The target was adenosylmethionine decarboxylase from Pseudomonadota, an enzyme of polyamine synthesis. Its site comprised an acidic helix, neighbouring loops and strand, and part of another helix. The binder was a nanobody. All structures and binding outcomes were computed, and none was measured.

Target sequence: MNGLHLIADLYGCRAASPVLIDCEHLETLCVEECRDAGLTPLGAYFYQFRDENGAPAGVTGTVVLAESHLAIHTWPETGDVTLDVYVCNFSRDNGDCARQVYARVIAALNPSERVEHEVTRGRLPVEA

Starting nanobody: QVQLQESGGGLVQAGGSLRLSCAASGITISDAALAWYRQTPGKQRERIAIISIMGRTKYVDSVKGRFTISRDDAKNTMYLQMNSLIPEDTAVYYCNLSTYRSRRYLEFWGRGTQVTVSS

Predicted starting complex, target first:
Amino acid sequence: MNGLHLIADLYGCRAASPVLIDCEHLETLCVEECRDAGLTPLGAYFYQFRDENGAPAGVTGTVVLAESHLAIHTWPETGDVTLDVYVCNFSRDNGDCARQVYARVIAALNPSERVEHEVTRGRLPVEA
Amino acid sequence: QVQLQESGGGLVQAGGSLRLSCAASGITISDAALAWYRQTPGKQRERIAIISIMGRTKYVDSVKGRFTISRDDAKNTMYLQMNSLIPEDTAVYYCNLSTYRSRRYLEFWGRGTQVTVSS
């Protein structure tokens, strides 16, 4: 019925692989973490930003999940990343899956500082 | 043990074609990102074709329309079909498999196969 929205601003990320710069590496991380958590990626689109010389400069991307999504945006020059993981499924509770994906993606990005928010979205049913 | 084995390289005349194969053992390719790279002497290794983890193919501009990456999951093998070859395609070609498992990024490389395009 309700959704869980996990939101992070990450600073000074020092990932072991080029996930902040290269859209294919970031897509691989995000899709596999969703799969490992038991979510089903239905599609993904990760856009490669390039600087004026054509060199990779950052990534914005989304993983489309059944009744949910993951979205991420990177700034490799500062190591800044914005991450959100949202799940909503009236037929099951995806909250634990969302928390797992969120925690594991953040761990792989290895931030020096983070600011996090958690939002419960929608209207809880009134149970009889 | 994971191994990637390239084959199909060699000498070819300009305008010709080659098909490279990369057979994987010790790992299944079906859930991985797959790529071909090439390297000329004195330059950095360049990723030229990829099948992303979600199955989309992408190419660098210098090979678009001439090269095709593909895979055969039943044979656990990926391919690079190279058409309309030019001398600038002369390089060592490497296959690459990458995935994220058990909280780790895993990346595997073949040993490389030489492609030489004569004028």

Residues were numbered sequentially along each chain, without an antibody scheme. Initially, binder Arg47 paired with target Asp22 and joined binder Ile50 and Lys58 around target Glu24. Binder Ile53 and Tyr100 lay against the acidic helix, while binder Met54 reached the strand.

## Mutant 1

The predicted effect of p.Arg101Glu was to strengthen binding over the starting design. Neither residue at this CDR3 position held a steady target contact, although binder Arg56 now met target Tyr45 and binder Tyr100 met target Ala108. Direct contacts did not explain the gain. This mutant became the current lead.

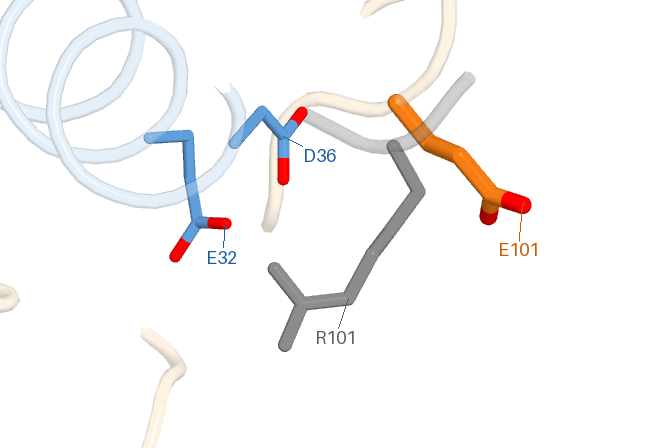
The p.Arg101Glu edit with target Glu32 and Asp36, showing the old side chain in gray, the new in orange and target residues in blue. These views use one predicted model apiece and draw its polar contacts as dashes; the text counts only contacts that most of the models share.

## Mutant 2

Together, p.Ser52Ala, p.Ile53Phe and p.Arg103Gly left the modelled hold far looser than the current lead's. Binder Ser52 had hydrogen-bonded to target Glu27, binder Ile53 had rested on the acidic helix, and binder Arg103 had touched target Ala107. No reliable pose emerged, and the edits' effects could not be separated.

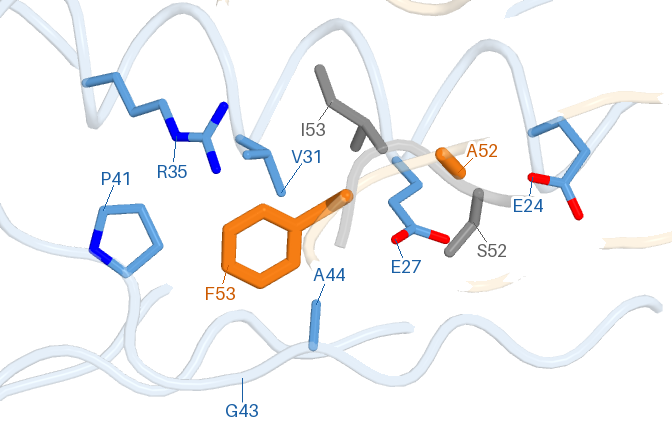
The p.Ile53Phe and p.Ser52Ala edits with target Glu24, Glu27 and Val31.

## Mutant 3

Introducing p.Ile53Val, p.Arg103His and p.Tyr105His greatly decreased predicted affinity. Binder Tyr105 had contacted target Ser17, His25 and Thr28, hydrogen-bonding to the histidine. Smaller side chains might have lost packing, but the mutant's placement was too uncertain to tell.

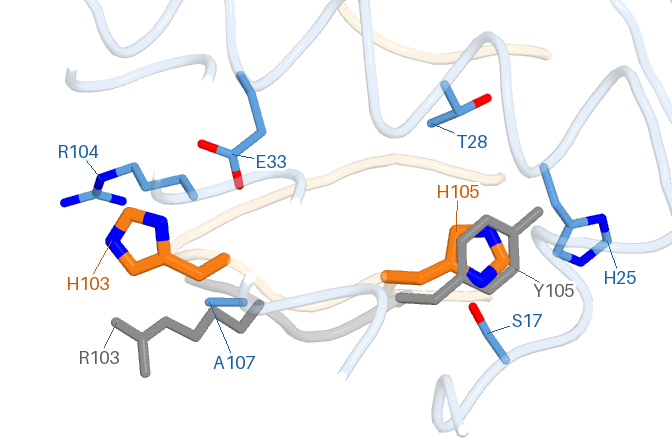
The p.Tyr105His and p.Arg103His edits, overlaid on the earlier pose, with target Ser17, His25 and Ala107.

## Mutant 4

Predicted affinity for the mutant carrying p.Ile53Val, p.Lys58Arg and p.Arg103His fell steeply. Binder Lys58 had formed a salt bridge with target Glu24. Arginine conserved that charge, but no dependable complex showed which edit did the harm.

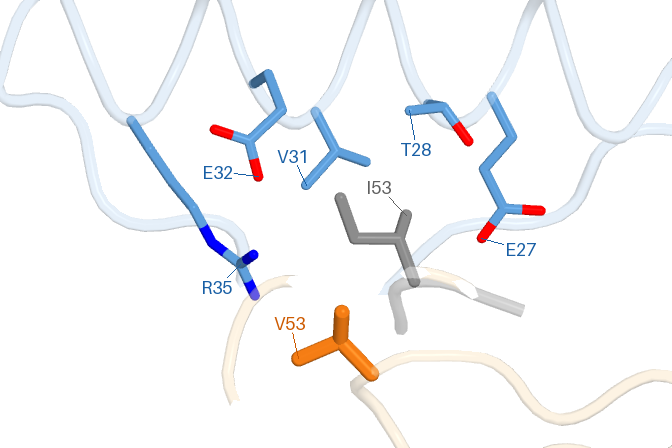
The p.Ile53Val edit, overlaid on the earlier pose, with target Glu27, Thr28, Val31 and Glu32.

## Mutant 5

The combined effect of p.Ala33Pro, p.Lys58Arg and p.Tyr105His was to strengthen predicted binding. In CDR1, Pro33 settled against target Thr28, which alanine had only grazed. Binder Arg58 kept the salt bridge to target Glu24 without lysine's packing, and binder His105 retained only target Ser17.

Hydrogen bonds appeared between binder Ser98 and target His25, and between the backbone of binder Arg103 and target Glu33. Binder Tyr100 exchanged target Glu32 and Ala108 for Val19, and binder Arg56 left target Tyr45. All three edits entered the current lead, with none individually credited.

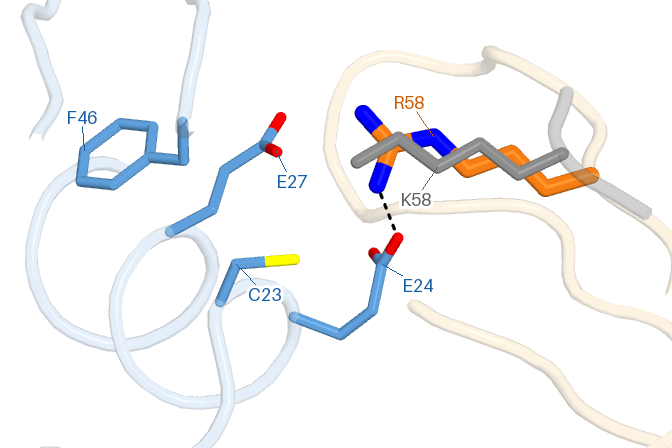
The p.Lys58Arg edit with target Cys23, Glu24, Glu27 and Phe46.

## Mutant 6

The p.Ser102Gly edit left the predicted hold much looser. Binder Ser102 had only brushed target Glu33, Asp36 and Arg104, so contacts offered little explanation for the loss of a credible pose. Glycine may have made CDR3 too flexible.

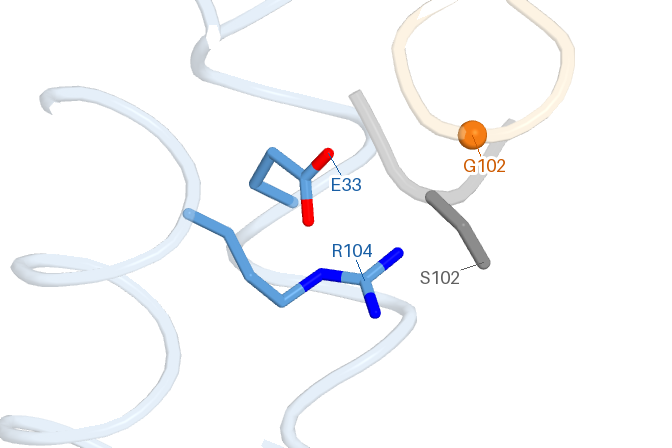
The p.Ser102Gly edit with target Glu33 and Arg104.

## Mutant 7

Introducing p.Ile50Leu sharply decreased computed affinity. Leucine still lay against target Glu24, but binder Pro33 lost its contact with target Thr28. Moving the side chain's branch point may have disturbed neighbouring packing.

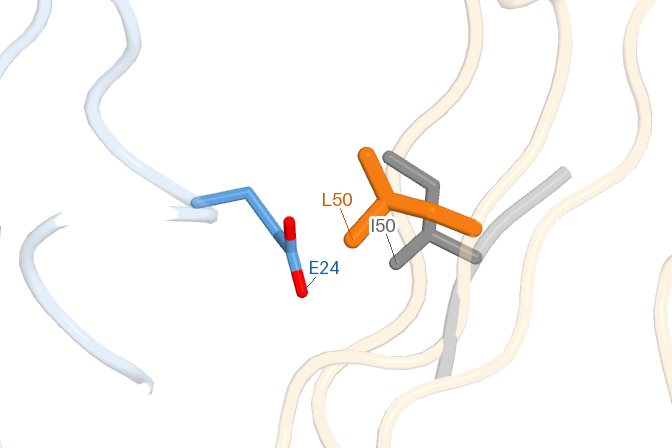
The p.Ile50Leu edit with target Glu24.

## Mutant 8

Predicted affinity dropped greatly with p.Pro33Asp, p.Ile53Leu and p.Ser102Glu. Binder Pro33 and Ile53 had both leaned on target Thr28, and their replacements could not be placed reliably. The acidic helix may have repelled the added carboxylates, although this mutant isolated no cause.

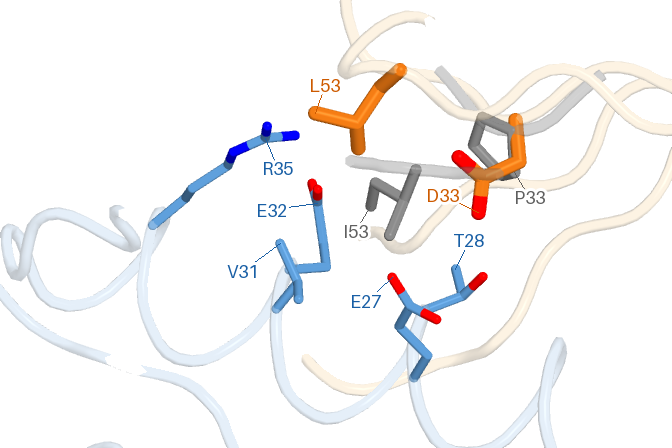
The p.Ile53Leu and p.Pro33Asp edits, overlaid on the earlier pose, with target Thr28, Val31 and Glu32.

## Mutant 9

The effect of p.Ser52Lys was to leave predicted binding about as it was. Binder Ser52 had by now only skimmed target Glu24 and Glu27, whereas lysine formed salt bridges with both. However, binder Arg56 lost its bonds to target Glu27 and Ala44, suggesting that one cation merely displaced another. The edit was not retained.

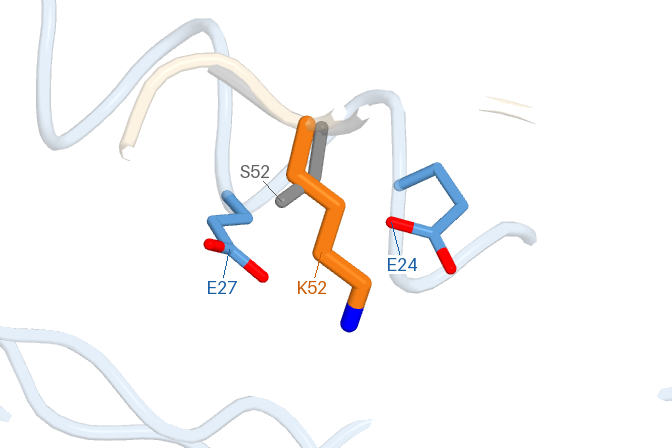
The p.Ser52Lys edit with target Glu24 and Glu27.

## Mutant 10

Combining p.Pro33Asp, p.Ile50Val and p.Arg103Thr left the modelled hold far weaker. The original residues had contacted target Thr28, Glu24, and Glu33 with Arg104, respectively. No trustworthy pose remained, and repulsion of the aspartate was only one possible cause.

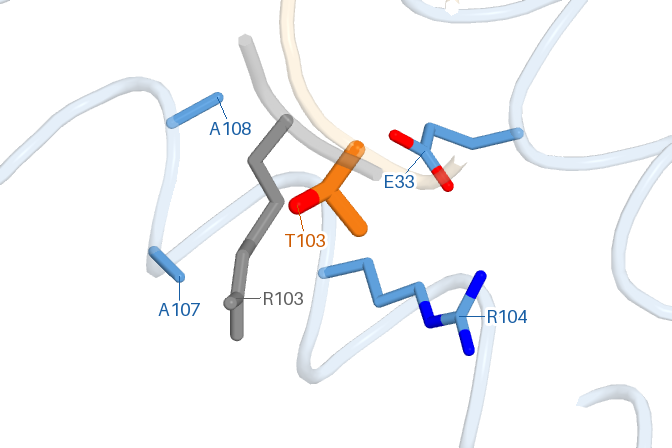
The p.Arg103Thr edit, overlaid on the earlier pose, with target Glu33 and Arg104.

## Mutant 11

Introducing p.Arg56Ala greatly reduced predicted affinity. In CDR2, Arg56 had formed a salt bridge with target Glu27 and a hydrogen bond to the backbone of target Ala44. Alanine made no steady contact, which plausibly explained the decline. Binder Arg103 also lost its backbone bond to target Glu33.

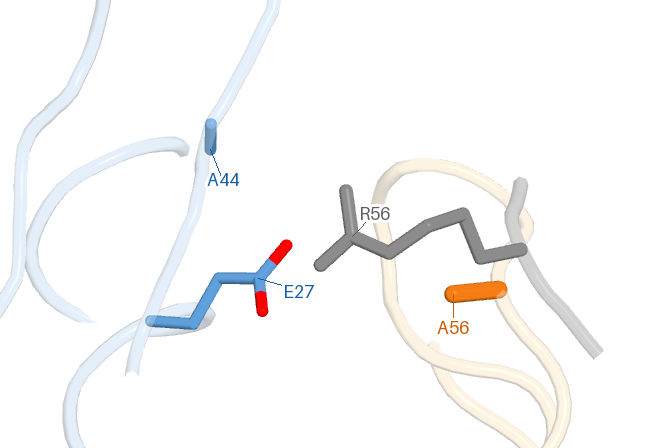
The p.Arg56Ala edit with target Glu27 and Ala44.

## Mutant 12

Predicted affinity fell far below the current lead's with p.Ser52Asn, p.Arg56Lys and p.Ser102Gly. The new contacts were unresolved, including whether lysine could replace arginine at target Glu27. The glycine edit, already damaging alone, may have sufficed.

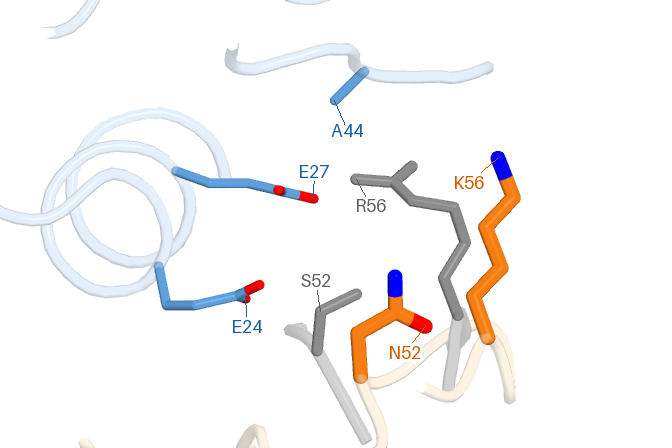
The p.Arg56Lys and p.Ser52Asn edits, overlaid on the earlier pose, with target Glu24, Glu27 and Ala44.

## Mutant 13

The computed effect of p.Tyr100Gln was to weaken binding severely. Binder Tyr100 had hydrogen-bonded to target Ser17 and covered target Val19, Thr28 and Leu29. Glutamine yielded no convincing complex, probably because an amide could not replace a ring on this largely nonpolar patch.

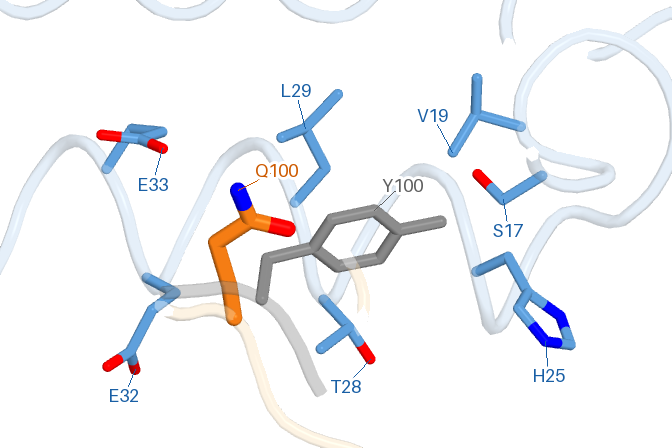
The p.Tyr100Gln edit, overlaid on the earlier pose, with target Ser17, Val19, Thr28 and Leu29.

## Mutant 14

The p.Arg58His edit left the expected hold far looser, and the pose uncertain. Histidine, shorter and mostly neutral, probably could not sustain the salt bridge that both lysine and arginine had made with target Glu24.

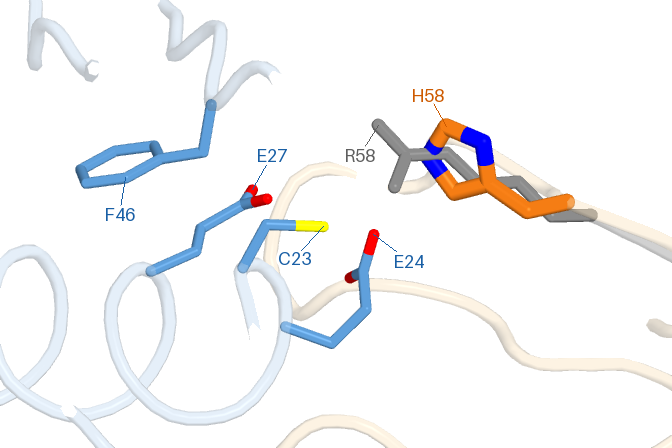
The p.Arg58His edit with target Glu24, Glu27 and Phe46.

## Mutant 15

Introducing p.Ile53Leu decreased predicted affinity by a wide margin. Binder Ile53 had nestled among target Glu27, Thr28, Val31 and Glu32, whereas leucine gave no reliable arrangement. Since the two are isomers, shape appeared to matter beyond hydrophobicity.

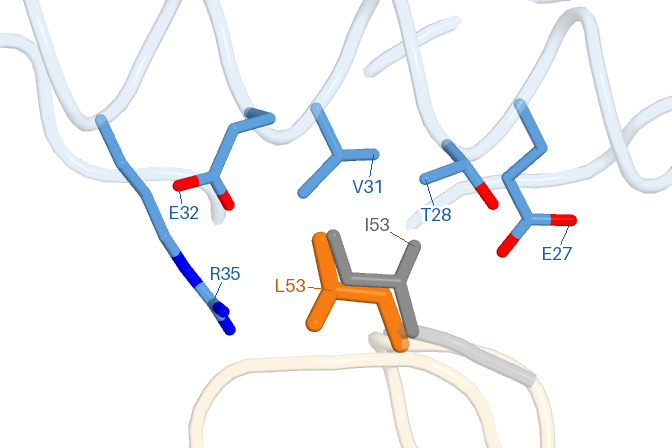
The p.Ile53Leu edit with target Glu27, Thr28, Val31 and Glu32.

## Mutant 16

Predicted affinity for the p.Arg103His mutant went up. Binder His103 kept the backbone bond to target Glu33 and the contact with target Arg104, and added target Ala107 and Ala108. Binder Ser102 gained a hydrogen bond to target Arg104. A compact, mostly neutral ring may have suited that cationic neighbour better than arginine did. The edit joined the current lead.

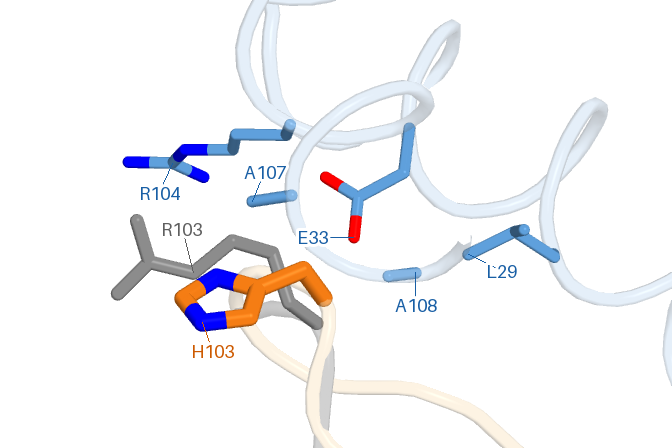
The p.Arg103His edit with target Glu33, Arg104, Ala107 and Ala108.

## Mutant 17

The effect of p.Met54Ile was to weaken predicted binding greatly. Binder Met54 had lain across target Val31, Pro41 and Gly43. The mutant could not be positioned with confidence, perhaps because branched isoleucine lacked methionine's reach and flexibility.

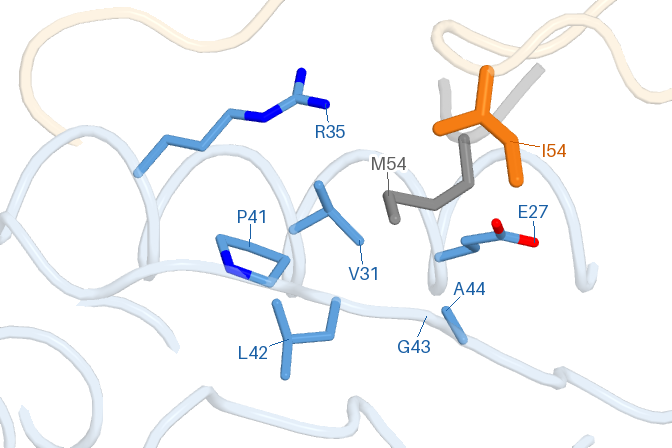
The p.Met54Ile edit, overlaid on the earlier pose, with target Val31, Pro41 and Gly43.

## Final design and target preferences

Mutant 16 was best overall, carrying p.Ala33Pro, p.Lys58Arg, p.Arg101Glu, p.Arg103His and p.Tyr105His. Its interface was confidently modelled, and its predicted binding far exceeded that of the starting design.

Final nanobody: QVQLQESGGGLVQAGGSLRLSCAASGITISDAPLAWYRQTPGKQRERIAIISIMGRTRYVDSVKGRFTISRDDAKNTMYLQMNSLIPEDTAVYYCNLSTYESHRHLEFWGRGTQVTVSS

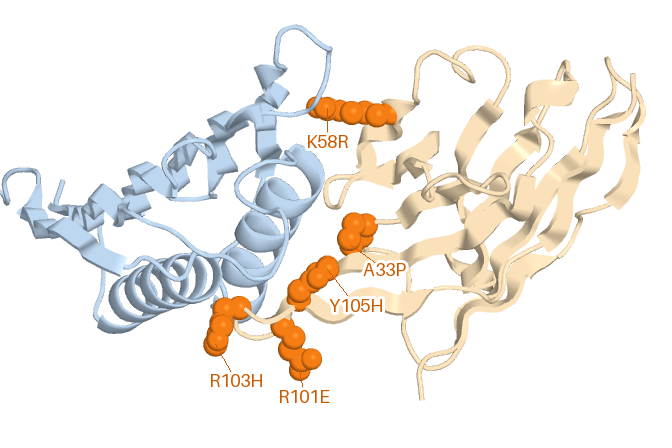
The final complex, with the target pale blue, the binder pale orange and side chains differing from the start as orange spheres.

The predictions favored cations facing the target's acids: binder Arg58 at target Glu24, binder Arg56 near target Glu27 (although that bridge was not steady in the final model), and the unedited binder Arg47 at target Asp22. They also favored closely fitted nonpolar side chains at binder Ile50, Ile53 and Met54, an aromatic ring at binder Tyr100, serine at binder position 102 and histidine at 103. Binder Glu101 helped without steady contact, while binder Pro33 and His105 were supported only in combination.

The predictions disfavored even conservative swaps at binder positions 50, 53 and 54, loss of charge at 56 or 58, glutamine at 100 and glycine at 102. An extra cation at binder position 52 brought no net gain, and acids at 33 or 102 remained suspect, though neither was tested alone.